# Editing a helical minibinder against an aminoglycoside nucleotidyltransferase

Our starting design was a 64-residue minibinder that laid two helices and their connecting loop against an aminoglycoside nucleotidyltransferase from Actinomycetota. Every structure and change in binding described here came from computation, and none was observed in an experiment.

Target sequence: MPTRPYGKRTSVSRHNSPEMSATDVINVLGSMEQMGAPVWVDGGWAVDANLGVQTRRHRDLDVVIEEKCLTGAVGVLAHLDFEPDEEDDARPWNFVLADTGGHLVDFHVVTIAPDGSGLYGPQDDNGECYPAGSLEGEGTIAGYTVRCVTPEALVEFHTGYELGDTDWADVRALCDRFDIPIPSDFDIFR

Starting binder: MRRLSRAEREDAEKDRRREERVAYLREYLASGRLSPSQVELAEWMIEQYNAMYRRRHGLHHHHH

Computed backbone of the complex, before any changes:
Amino acid sequence: MPTRPYGKRTSVSRHNSPEMSATDVINVLGSMEQMGAPVWVDGGWAVDANLGVQTRRHRDLDVVIEEKCLTGAVGVLAHLDFEPDEEDDARPWNFVLADTGGHLVDFHVVTIAPDGSGLYGPQDDNGECYPAGSLEGEGTIAGYTVRCVTPEALVEFHTGYELGDTDWADVRALCDRFDIPIPSDFDIFR
Amino acid sequence: MRRLSRAEREDAEKDRRREERVAYLREYLASGRLSPSQVELAEWMIEQYNAMYRRRHGLHHHHH
């Protein structure tokens, strides 16, 4: 079972970017959905979306999108002055776009398989995926309903890499809110 | 030969990173592993990196 297809991996570069505020998030999501591209929030904003409240500042917005909708969504963001981030180790299935102000949108591109999973990247020997059911969440950001990764999948995605205080805060909040058993990976924080 | 300024060193590093990203994307394009949509995206990204380079160096497209 994949631990996390993407989110805490190396594709998000470090630099002095502003936050992606709730207003920034809703503007980006609304623009893509207005043209008919379903988008799922992932990562830190997905945690807050499931909780229904912003718990911290977020440097980027992580989104999941189907490959077939990709060209349209990128075109929408290009009209909002987004272009490839210079610090990003871009891949065709995972890349970061930045606008002139340094706002960051991190794209995770999937193909939906017959079993409902979201296939992510090359599917050679050890293909990664969003597990079936993981893209069925619904949350709230600034009073707007958004599609997102489920709480259960987000908790699972917080395993298999070096964990910090932010990861613990996110996992604890989700587990408490949704009655999910805390993974043993977090025993060192308890 | 004069020392590069901080801004000149930063521009040189951006140019080097751009070359690395373009080379990486071309490896993916040559690999045969990309879907048609991923090919379109990779080609679009290469074009954007080239356009960003031209803007930073004061060069412009001759067609629109």

The binder's second helix set L41, W44 and M45 against a largely nonpolar patch formed by the target's L70, V74, P84, A90, P92, F95 and L97. Around that patch, the binder's K14, R17, R21, R33, R55 and R56 made salt bridges to acidic target loops. Each new design was compared with the best so far, which we call the working design.

## 1. R55K

We began in the second helix, where the binder's R55 formed a salt bridge with the target's E83. With lysine there, the modelled interaction got weaker. K55 kept the positive charge but only grazed E83, suggesting that the bridge needed arginine's longer reach and broader charged tip.

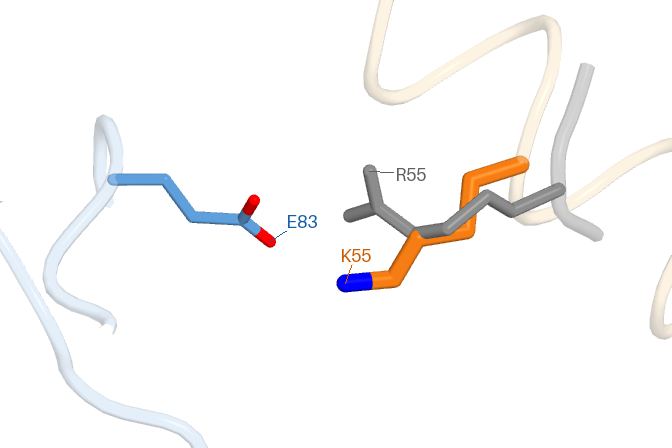
R55K beside the target's E83, with the old side chain gray, the new one orange and target residues blue. Throughout, dashed lines are the polar contacts of just the one model drawn; some don't hold up in repeat predictions, and the text doesn't count them.

## 2. S37N

The binder's S37, early in the second helix, rested against the target's E67. Asparagine was predicted to be tolerated, with no gain. N37 touched the same glutamate, so one modest polar side chain apparently served as well as another. We kept serine.

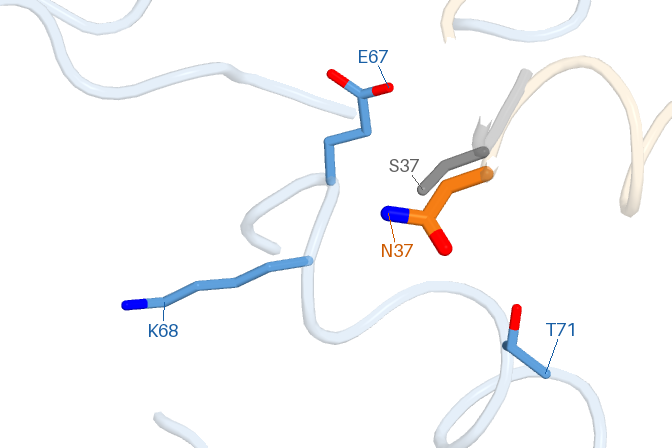
S37N with the target's E67, K68 and T71.

## 3. Q48L

Further along that helix, Q48 leaned on the target's P84. Leucine might seem a natural partner for a proline ring, but this design was predicted to bind more weakly. L48 still met P84. However, the binder's M45 traded P84 for the target's R91, and its Q38 left the target's P92. The branched side chain may have disturbed how the helix sat.

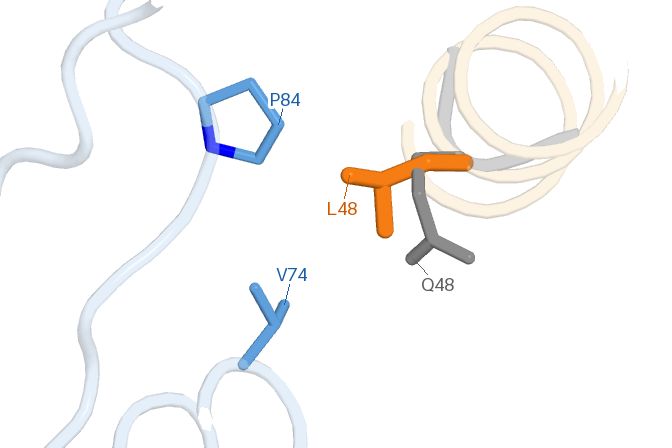
Q48L with the target's V74 and P84, the old binder laid onto the new pose.

## 4. Q38S

Next we shortened Q38, which lay against the target's P92, to serine. Predicted binding stayed about the same. S38 hydrogen-bonded to the target's E67 instead, while the binder's R56 lost its bridge to the target's E86. Gains and losses may have balanced, and the working design stood.

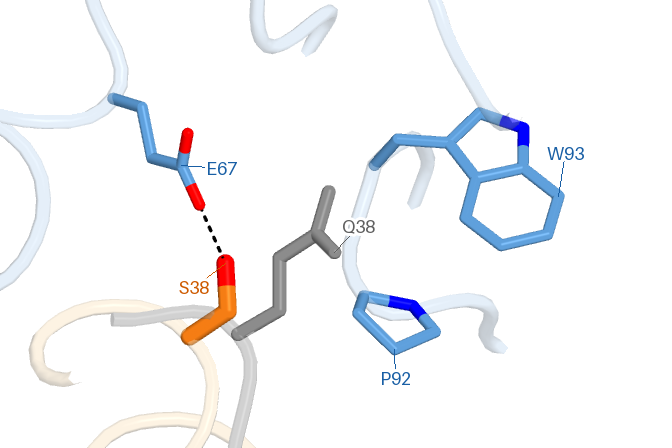
Q38S with the target's E67, P92 and W93.

## 5. A42P

A42, within the second helix, only brushed the target's P92. Proline here was predicted to be severely damaging, and the variant could not be placed on the target with any confidence. Proline lacks the backbone NH that a helix uses for hydrogen bonding, so it probably distorted the helix carrying much of the interface.

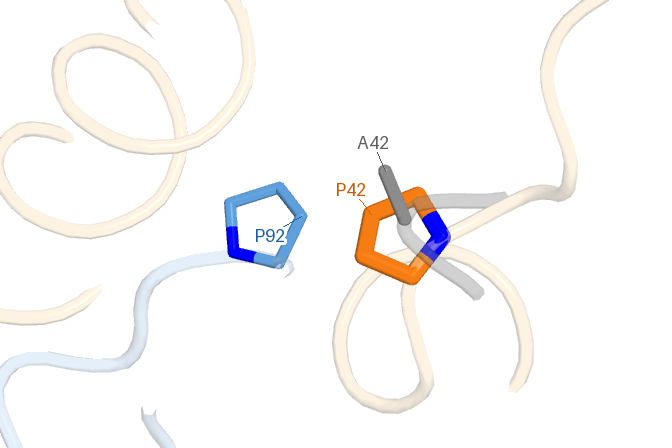
A42P with the target's P92, the variant laid onto the earlier design's pose.

## 6. W44L

The binder's W44 spread its rings across the target's V74, P84 and L97. Replacing it with leucine was predicted to weaken binding. L44 found no lasting contact, and the neighboring M45 came off P84, although the binder's R21 gained a hydrogen bond to the backbone of the target's E87. Leucine was hydrophobic, but probably too small to span this surface.

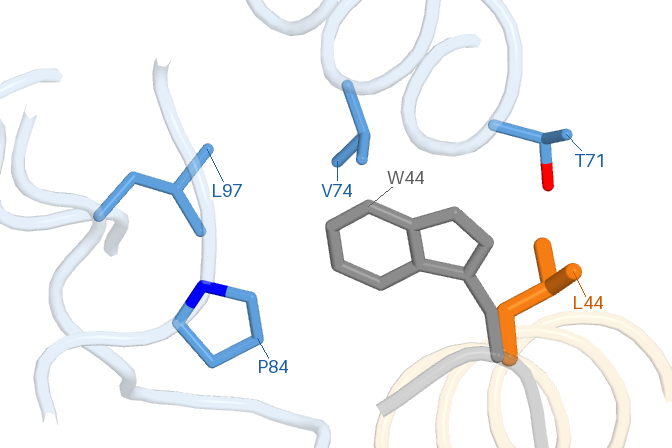
W44L with the target's T71, V74, P84 and L97.

## 7. L34I

In the loop between the helices, L34 touched the target's P92. Isoleucine left the modelled interaction essentially unchanged, even though I34 had no consistent contact with the target. Perhaps this contact mattered little because other binder residues also covered P92. Leucine stayed.

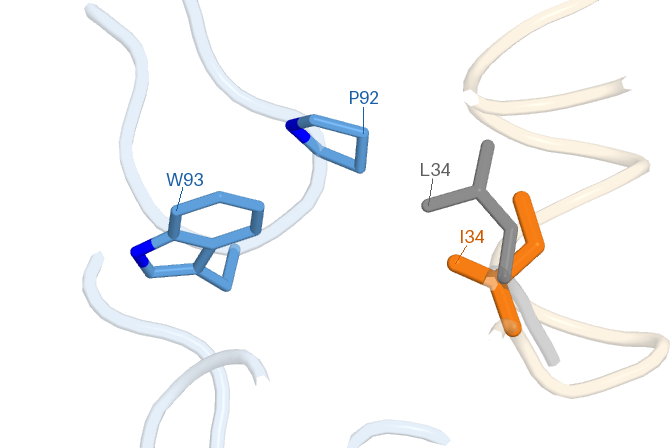
L34I with the target's P92 and W93.

## 8. M52Q

Late in the second helix, M52 lay along the target's E83, P84 and E86. With glutamine, the modelled interaction got stronger, and this became the working design.

Q52 still lay against both glutamates and added a hydrogen bond to the backbone of P84. A polar tip on a similarly long side chain plausibly suited this acidic loop. Elsewhere, the binder's L41 picked up the target's V74 and its S37 left the target's E67, so the gain may not have been purely local.

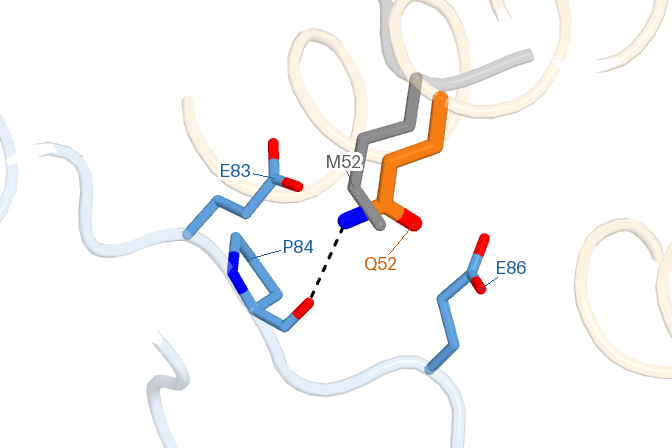
M52Q with the target's E83, P84 and E86.

## 9. S37L

In the new working design, S37 sat against the target's L70. Changing it to leucine was predicted to weaken binding. L37 met the target's charged E67 instead of L70. The binder's Q38 swapped packing against E67 for a backbone hydrogen bond, its E40 lost a hydrogen bond to the target's T71, and its L41 left the target's V74. Since asparagine had been tolerated earlier, nonpolar bulk was the likely problem.

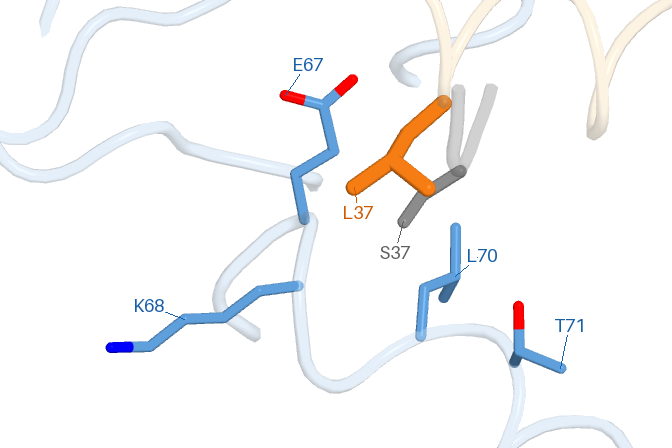
S37L with the target's E67, K68, L70 and T71.

## 10. Q52K

We then put lysine in place of Q52, which lay between the target's E83 and E86 and bonded to the P84 backbone. The design was predicted to bind more weakly.

K52 formed salt bridges with both glutamates, and the binder's R18 also reached E86. But the backbone bond disappeared, as did the binder's R56 bridge to E86. The lysine may have competed with nearby arginines for partners they already had.

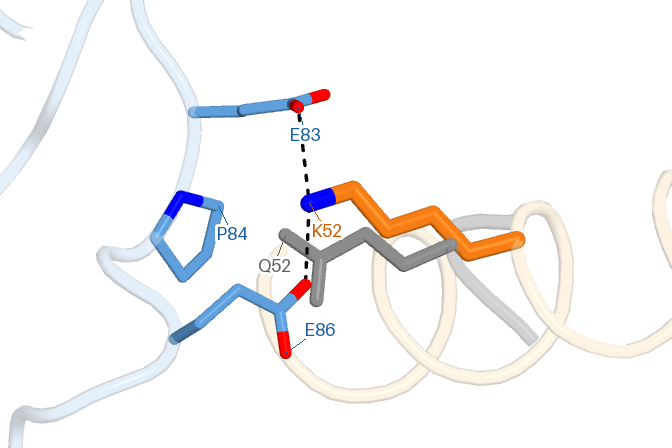
Q52K with the target's E83, P84 and E86.

## 11. Y49W

Y49, also in the second helix, lay against the target's P84. Tryptophan proved neutral for predicted binding. W49 reached the target's A90 as well as P84, and the binder's K14 bridged to the target's E86. The contacts do not explain why these additions brought no benefit. We kept tyrosine.

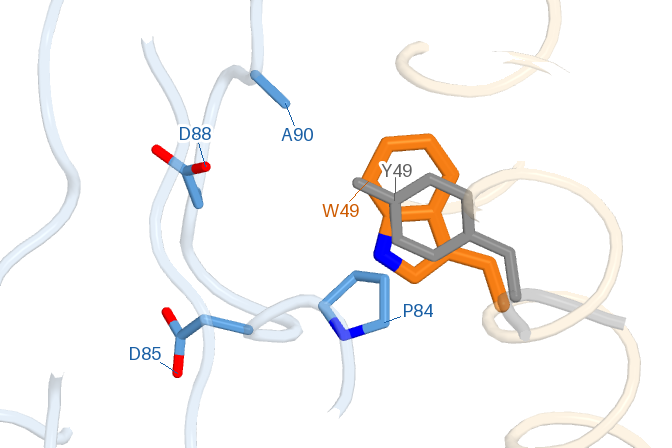
Y49W with the target's P84, D85, D88 and A90.

## 12. L25Q

In the first helix, L25 made a nonpolar contact with the target's P92. Glutamine was predicted to be advantageous, and the working design now carried both L25Q and M52Q.

Q25 hydrogen-bonded to the backbone of the target's A90, which leucine's side chain could not do. The binder's Y28 gained contact with the target's R91 and P92, and its W44 with E83, while its Y24 and L41 lost R91 and V74, respectively. The new bond may have anchored the loop while Y28 covered the proline.

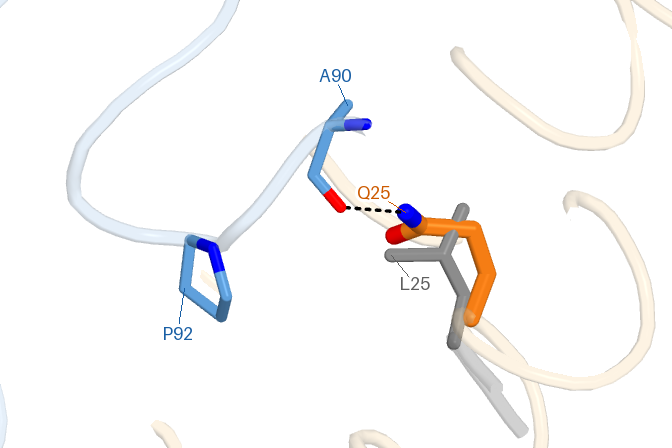
L25Q with the target's A90 and P92.

## 13. Q52T

Q52 still touched the target's E83 and E86 and the P84 backbone when we exchanged it for threonine. The modelled interaction got weaker. T52 made only a hydrogen bond to E83, and new contacts from the binder's R21 to the target's D88 and D89 did not compensate. Threonine was probably too short to lie along the loop, and its branching also suits helices poorly.

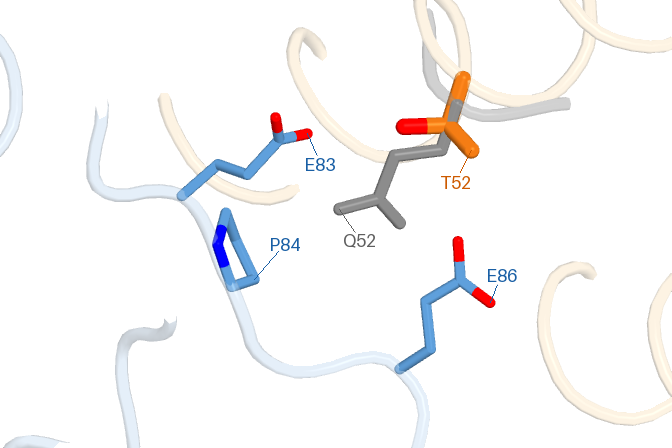
Q52T with the target's E83, P84 and E86.

## 14. Q52M

From the same working design, we turned Q52, with its glutamate contacts and backbone bond, back into methionine. Predicted binding hardly changed, and glutamine stayed.

M52 lay against the target's E83 and E86 without the bond to P84, while the binder's R21 engaged the target's D88 and D89. Glutamine's earlier advantage was therefore not evident alongside Q25. Across the variants here, a long, uncharged side chain seemed to matter more than that hydrogen bond.

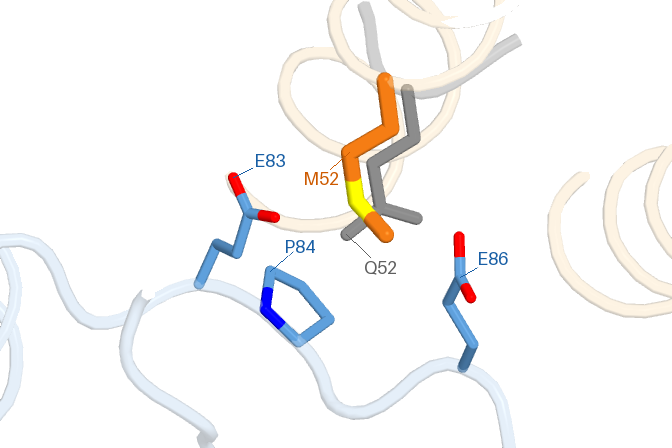
Q52M with the target's E83, P84 and E86.

## 15. Q38E

Here Q38, resting on the target's P92, became glutamate. The edit was predicted to be tolerated, without improvement. E38 kept the P92 contact and also touched the target's E67, despite their like charges. The added packing may have offset the repulsion, or, as serine also suggested, the position was simply forgiving. We left the working design unchanged.

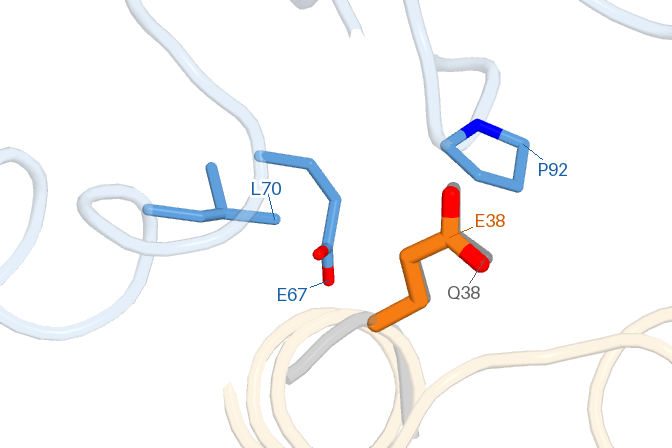
Q38E with the target's E67, L70 and P92.

## What this target wants from a binder

The best design carried just L25Q and M52Q. It had a confidently modelled interface and was predicted to bind far more tightly than the starting design.

Final binder: MRRLSRAEREDAEKDRRREERVAYQREYLASGRLSPSQVELAEWMIEQYNAQYRRRHGLHHHHH

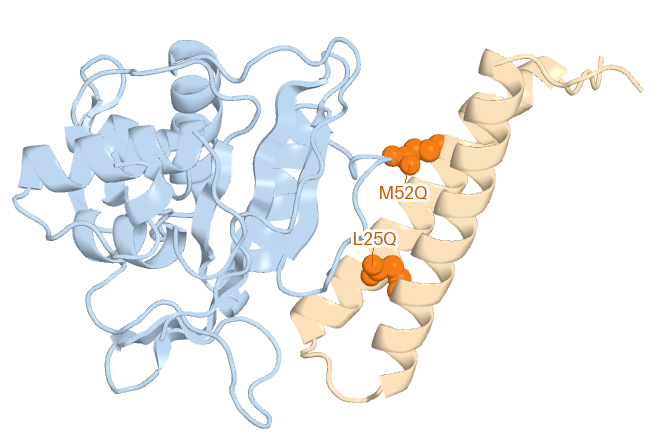
The final complex, with the target pale blue, the binder pale orange and the side chains that differ from the start as orange spheres.

The predictions favored an unbroken second helix presenting large hydrophobic side chains to the target's nonpolar patch. The binder's L41, W44 and M45 formed that core, though only W44 was tested, and it outperformed leucine.

Around the core, they favored glutamine at binder position 25, reaching the target's A90 backbone, and glutamine over leucine at 48. Position 52 did best with a long, uncharged side chain, and 55 with arginine facing the target's E83. Position 37 suited a modest polar residue, while 34, 38 and 49 accepted the substitutions tried.

The predictions argued against proline within the second helix, leucine at 37, 44 or 48, threonine at 52, and lysine at 52 or 55. Even beside this acidic loop, adding positive charge or extra contacts did not guarantee tighter predicted binding.